# Edits to a minibinder against Ah24

The target was Ah24.

Target sequence: MAEIEAQVYSVEDKNADHDKIKSDSKAKASNTVDLRTSCTNLTAKLVRRLEKEHFWAGRAVTVLSAIAPGTYGVPTQRGELPAGVKWGVAYADGPDSTARKWVVAFDTAAQKAYAEAGPTGPIDWNVVEVKLGFSGSKTEVEDPILGGKCTDEIDGLNAWATFR

Starting binder sequence: SVEELRRAFERVLARAQRKYGADVEIVSMMKVADGGPDASIVKLTIRNKTTGEEHSEVVDLYER

A model of the two together, with the target as the first chain:
Amino acid sequence: MAEIEAQVYSVEDKNADHDKIKSDSKAKASNTVDLRTSCTNLTAKLVRRLEKEHFWAGRAVTVLSAIAPGTYGVPTQRGELPAGVKWGVAYADGPDSTARKWVVAFDTAAQKAYAEAGPTGPIDWNVVEVKLGFSGSKTEVEDPILGGKCTDEIDGLNAWATFR
Amino acid sequence: SVEELRRAFERVLARAQRKYGADVEIVSMMKVADGGPDASIVKLTIRNKTTGEEHSEVVDLYER
């Protein structure tokens, strides 16, 4: 099935709080949930998605392959109750071992958001899942070595991640 | 291993619940810079969901 790429927008053209869904589709489909995940790149570099999004529950509806500096996009995901959407994604600001990586993950059913920042390298999504399971609805992290920072949050069917 | 990691977080969360109350959540997990390359030492920030109060501690995830 073909992937649909989410559009990116300049941060200057929106307030950071304007990315929430103002209204969902009119609510007859009670078992289906759509998560909107706003990803904002506040770094000075292009960040690229490192690999296909990881899903424990649900699927991608739109994807966000790259985020230019000072822009954001809103990839969307769909799931079915009671599991909803549980997913993660990673971005990096370069291809080599000196590049920074941000990993974010969300669970709509449990209302949890997990983030990590560090060097590039392989991702063990089973480890990420454990850490997500012990997270709250918001995570703030900083990599003390390379300086990458990430904040992410979930509230209902809206999620946010900020890469700095 | 993943199972060792899960048990470590269960221990840490249970300790936080005894110390800060049952309604707590982990809102930050950061590696400590001086902990070495494979260090299990992390700085956790724990929020009491009822009061909104946050507490930070440095813990060793594999400490007995």

All structures and binding outcomes described here were predicted by computation rather than measured.

## F9L

The F9L candidate had higher predicted affinity than the starting binder. On the binder's first helix, Phe9 had rested against target Lys131 and Phe134. Leu9 kept only Phe134, while binder Leu5 picked up Lys131, so the smaller side chain may have let the helix settle more comfortably. This candidate became the parent, the best design so far and the base for further edits.

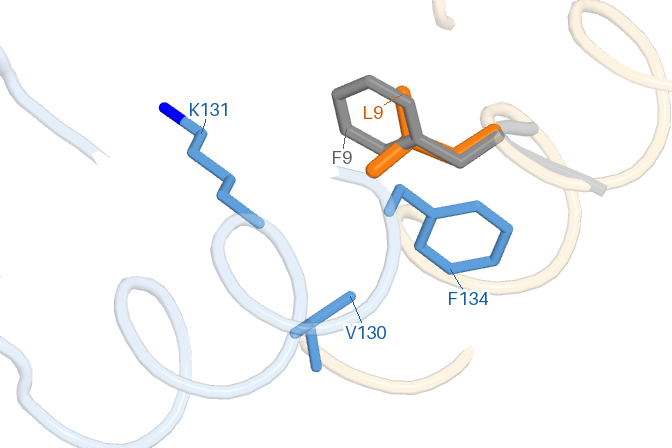
F9L beside target Val130, Lys131 and Phe134, with the old side chain in gray, the new one in orange and target residues in blue. Here and below, any dashes link polar atoms that lie close in one sampled model; the text goes by what most predictions agree on, which may be fewer bonds.

## L5F and E10R

Combining L5F with E10R gave a large predicted loss. In the parent's helix, Leu5 lay against target Val127, Val130 and Lys131, and Glu10 against target Phe134. The candidate could not be placed reliably, leaving its contacts unknown. Crowding by the new ring or the charge reversal could have been responsible, and neither edit was kept.

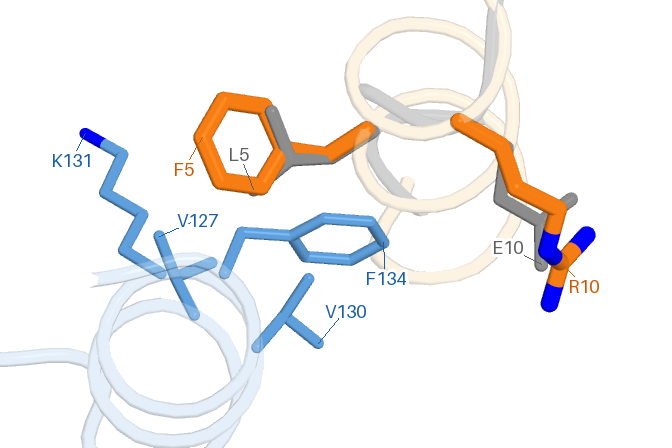
L5F and E10R superimposed on the parent's pose, with target Val127, Val130, Lys131 and Phe134.

## M30Q and V32A

With M30Q and V32A, predicted affinity was essentially unchanged. On the binder's first strand, Met30 had leaned on target Val141 and Glu142, which the more polar Gln30 only grazed. Binder position 32 hardly reached target Pro144 as either valine or alanine. These contacts appeared to contribute little, and the parent was retained.

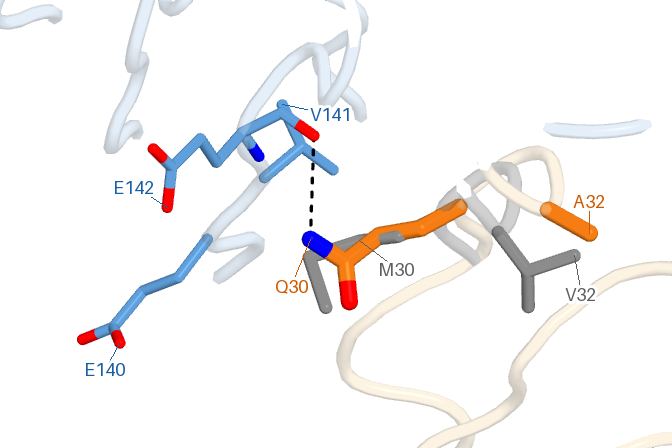
M30Q and V32A with target Glu140, Val141 and Glu142.

## R6D

R6D was expected to reduce affinity. Arg6 on the binder's helix had lain across target Val130 and Phe134, whereas Asp6 made no lasting contact and the binder adopted a different pose. Arginine's long aliphatic stem can cover hydrophobic surface, a role that short, charged aspartate probably could not fill. The edit was dropped.

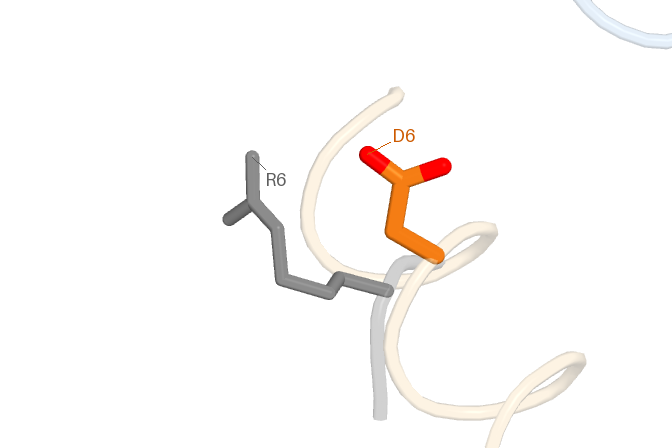
R6D with the parent superimposed on the new pose and no target residue near enough to draw.

## S28Y and V32Q

The candidate carrying S28Y and V32Q had much lower predicted affinity. Binder Ser28 had hydrogen-bonded to the backbone of target Glu140; Tyr28 instead pressed against target Glu140 and Val141, and binder Gln32 made no stable contact. Binder Met29 lost target Tyr114 and Lys131, while target Pro144 passed from binder Ala33 to Met30. Replacing a small hydrogen-bonding residue with a ring may have disturbed the strand, although the edits were not separated. Both were discarded.

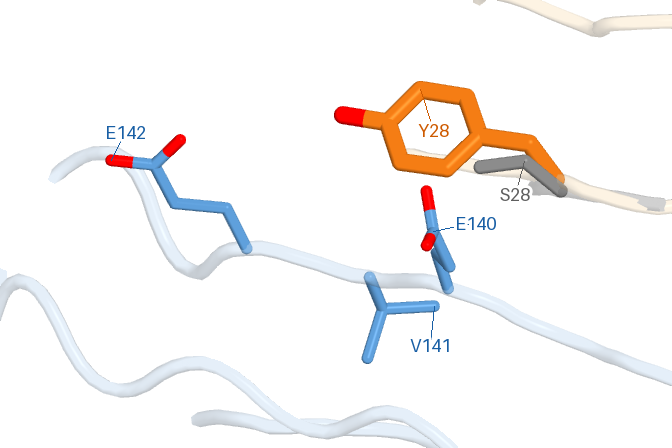
S28Y beside target Glu140, Val141 and Glu142.

## L9F and V24A

Together, L9F and V24A were expected to hurt affinity considerably. Binder Phe9 again touched target Lys131 and Phe134, and binder Leu5 gave up Lys131. Position 24, on the binder's first strand, had no persistent target contact before or after. Because the loss exceeded the earlier gain from F9L, V24A probably added to it, perhaps by loosening the binder's own packing. The parent stood.

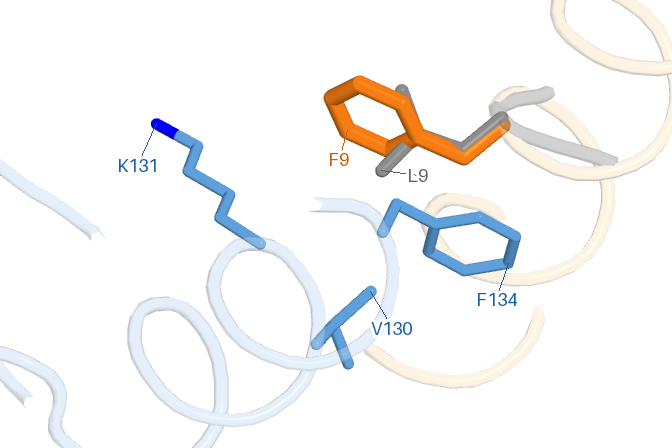
L9F with target Val130, Lys131 and Phe134.

## V2E and L13F

V2E with L13F lowered predicted affinity. At the start of the binder's helix, Glu2 kept valine's contact with target Asn126 and added a hydrogen bond to it, but brought a negative charge near target Asp124. Binder Phe13 met target Phe134, which Leu13 had only brushed, and binder Met29 lost target Tyr114. Charge repulsion may have outweighed the added contacts, though the bulkier ring could also have been costly. Neither edit was carried forward.

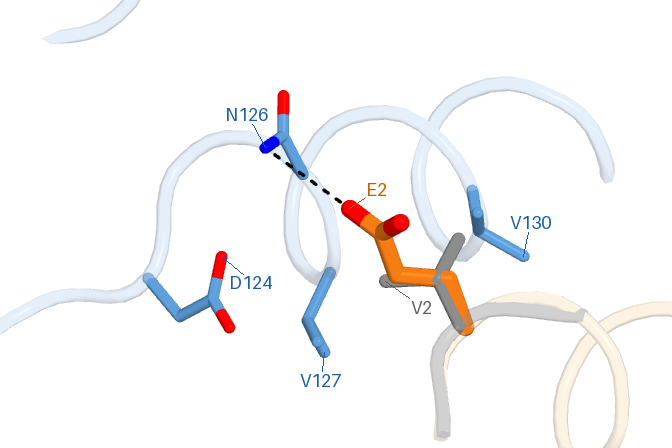
V2E near target Asp124, Asn126, Val127 and Val130.

## E25H

E25H produced a predicted loss. On the binder's first strand, both glutamate and histidine sat against Gly136 in a target loop. Farther along, binder Met29 lost target Tyr114, but the contact at the edited position did not explain the result. The parent kept Glu25.

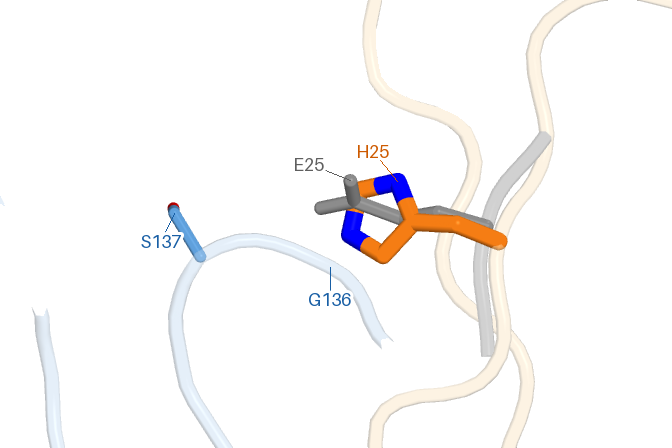
E25H beside target Gly136 and Ser137.

## E10Q and E25D

The pair E10Q and E25D left predicted affinity about where it was. Binder Gln10 still met target Phe134, and binder Asp25 still met target Gly136. This suggested that position 10 did not need a negative charge and that a shorter acid sufficed at position 25. The edits were not adopted.

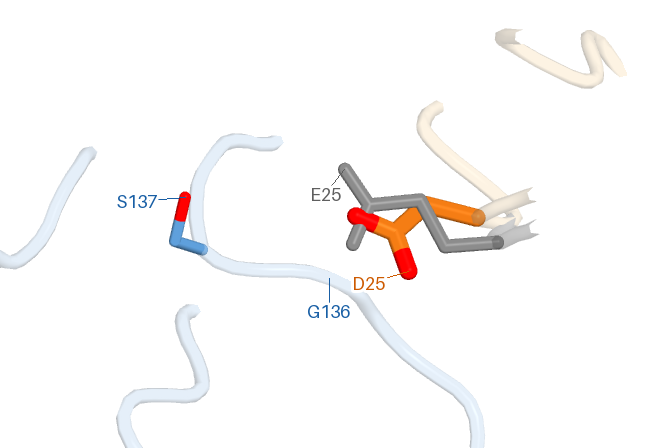
E25D beside target Gly136 and Ser137.

## L9M and V27T

L9M combined with V27T brought a predicted gain. Binder Met9 lay against target Phe134 as leucine had, and binder Thr27 preserved the main-chain hydrogen bond with target Glu140, so the contacts offered no clear cause. Flexible methionine may have fitted the aromatic ring better, and threonine offered valine's strand-favoring branched shape with a more polar surface. Neither could be credited alone, and both entered the new parent.

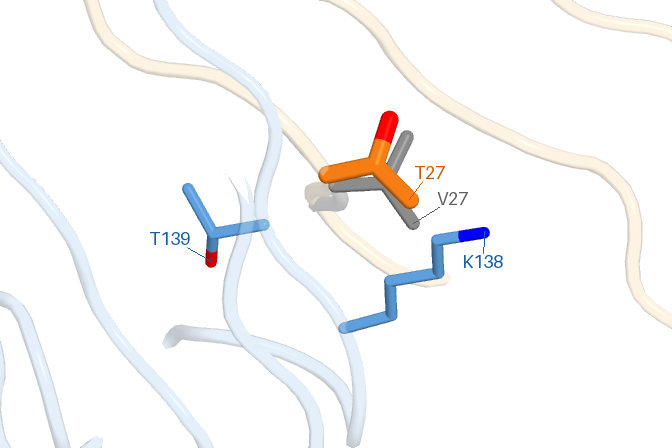
V27T with target Lys138 and Thr139.

## S56T

For S56T, predicted affinity was lower than the parent's. Position 56 lay on the binder's third strand and made no sustained target contact with either side chain. Interface contacts therefore did not account for the cost of the added methyl group, and Ser56 was retained.

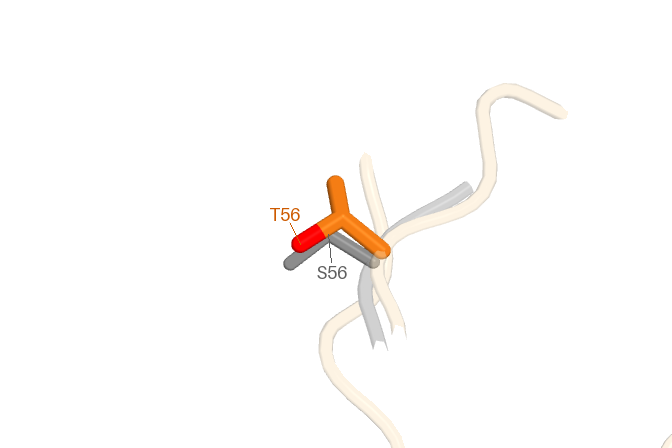
S56T, with no target residue close enough to be shown.

## R6V and M29E

R6V and M29E together were expected to reduce affinity sharply. In the parent, Arg6 had touched target Phe134 and Met29 had touched target Lys131; the candidate had no dependable binding pose. Valine may have been too short to replace arginine. Glutamate, although able to pair with lysine, may have put a charge where nonpolar packing was preferred. Both edits were rejected.

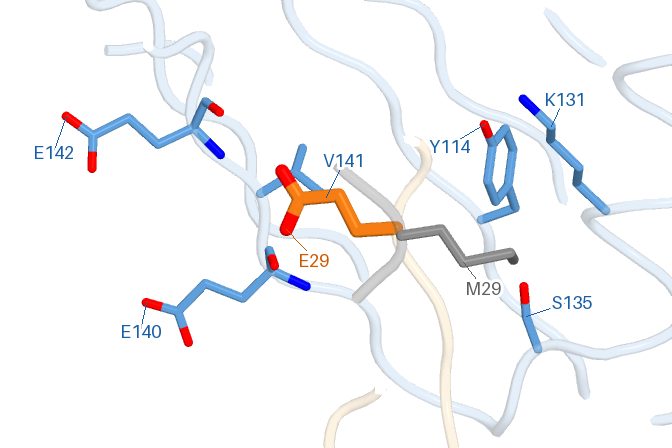
M29E overlaid on the parent's pose, among target Tyr114, Lys131, Ser135, Glu140, Val141 and Glu142.

## V2W and M30H

With V2W and M30H, predicted affinity fell far below the parent's. Binder Val2 had contacted target Asn126, and binder Met30 had contacted target Val141 and Glu142, but the candidate's placement was too uncertain to assign new contacts. The earlier tolerance of Gln30 pointed tentatively to the bulky tryptophan, although a rigid histidine ring might also have fitted poorly. The parent was unchanged.

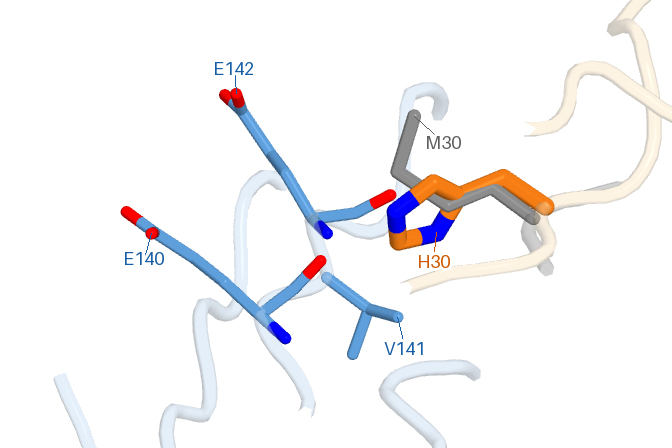
M30H overlaid on the parent's pose, with target Glu140, Val141 and Glu142.

## L5F and E25K

Pairing L5F with E25K led to a large predicted loss. Binder Leu5 had nestled among target Val127, Val130 and Lys131, and binder Glu25 had rested on target Gly136. No trustworthy pose emerged, as with the earlier L5F candidate. The repetition suggested that phenylalanine was too large for this site, though each time it came with a charge reversal elsewhere. Neither edit was kept.

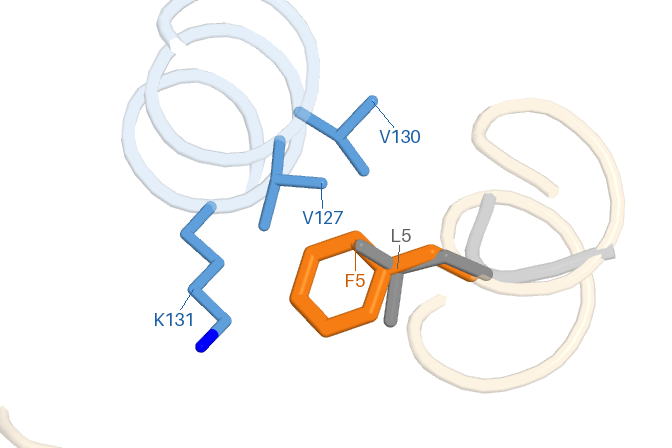
L5F superimposed on the parent's pose, with target Val127, Val130 and Lys131.

## T27H and M29W

The candidate with T27H and M29W was predicted to have far lower affinity. Binder Thr27 had shared a main-chain hydrogen bond with target Glu140, whereas His27 lay against target Lys138 and bonded to its backbone. Binder Trp29 kept target Lys131 and added Tyr114, but binder Met30 lost target Val141. The larger rings may have disrupted the pairing between binder and target strands, and the edits were set aside.

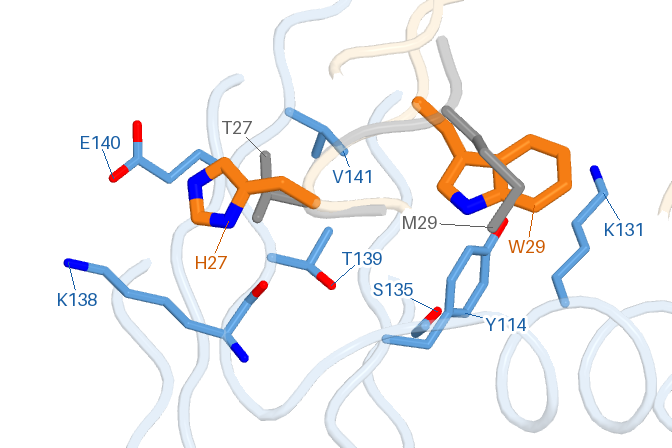
M29W and T27H with target residues including Tyr114, Lys131, Lys138, Glu140 and Val141.

## G35A and D60E

G35A together with D60E was expected to enhance affinity greatly. Neither position, on the binder's first and third strands respectively, held a target contact before or after. Elsewhere, binder Met29 gained target Phe134, binder Met30 gained target Pro144, and binder Glu63 formed a salt bridge with target Lys131. The effect was presumably indirect: alanine restricts the backbone more than glycine, and the longer glutamate may have repositioned the nearby loop. Their contributions were not separated, and this candidate became the parent.

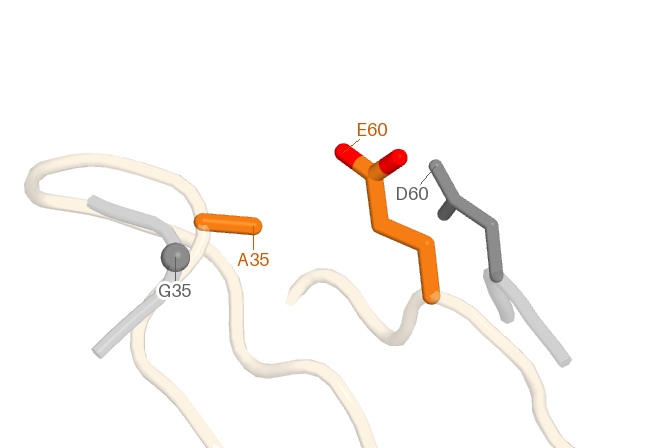
G35A and D60E with the earlier binder superimposed on the new pose and no target residue near enough to draw.

## E63K

E63K made no appreciable difference to predicted affinity. In the binder's terminal loop, Glu63 had touched target Val127 and paired with target Lys131. Lys63 lost the salt bridge and only skimmed Val127. Salt bridges exposed to water often contribute little, and this one seemed unlikely to explain the preceding gain. The parent kept Glu63.

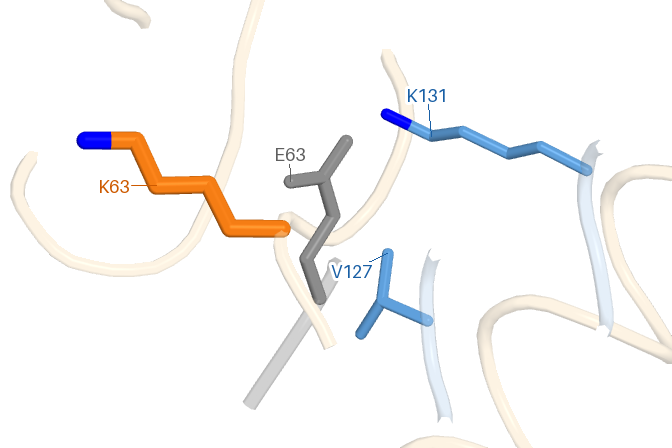
E63K beside target Val127 and Lys131.

## The design with F9M, V27T, G35A and D60E

The best design carried Met9, reached by way of leucine, along with Thr27, Ala35 and Glu60. Its predicted affinity was much higher than the starting binder's, and its interface was modelled with confidence.

Final binder sequence: SVEELRRAMERVLARAQRKYGADVEITSMMKVADAGPDASIVKLTIRNKTTGEEHSEVVELYER

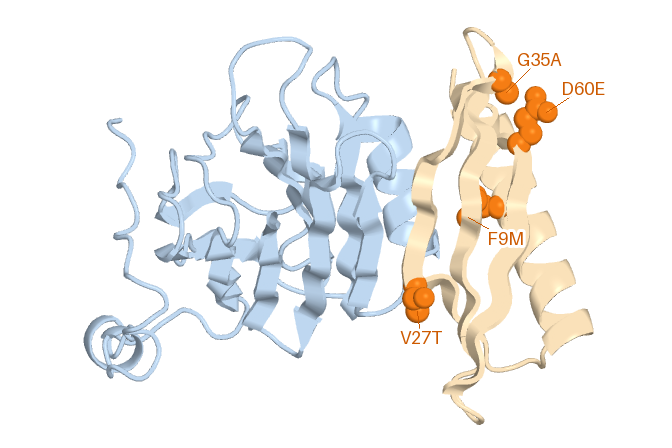
The whole final complex, with the target in pale blue, the binder in pale orange and side chains that differ from the start as orange spheres.

The predictions favored a binder helix that covered the target's helical surface from Asn126 to Phe134. Binder Val2 met target Asn126, binder Leu5 met target Val127 and Val130, and binder Arg6, Met9, Glu10 and Leu13 gathered around target Phe134. The preferred binder side chains were modest aliphatic ones at positions 2, 5 and 13, a long one at 6, and methionine or leucine rather than phenylalanine at 9. Glutamate or glutamine served at 10.

They also favored a binder strand anchored to the target backbone, with binder Ile26 hydrogen-bonded to target Gly136 and binder Thr27 and Ser28 to target Glu140. This strand did best with an acid at 25, a small branched residue at 27, serine at 28 and flexible, nonpolar methionine at 29, against target Tyr114, Lys131 and Phe134. The contacts of binder Met30 and Glu63 appeared less important, whereas Ala35 and Glu60 were favored as a pair despite lying outside the interface.

The changes to avoid, according to the predictions, were shortening binder Arg6, placing an acid near target Asp124 or at binder position 29, and introducing rings along the interface, although most of these were tested only alongside another edit.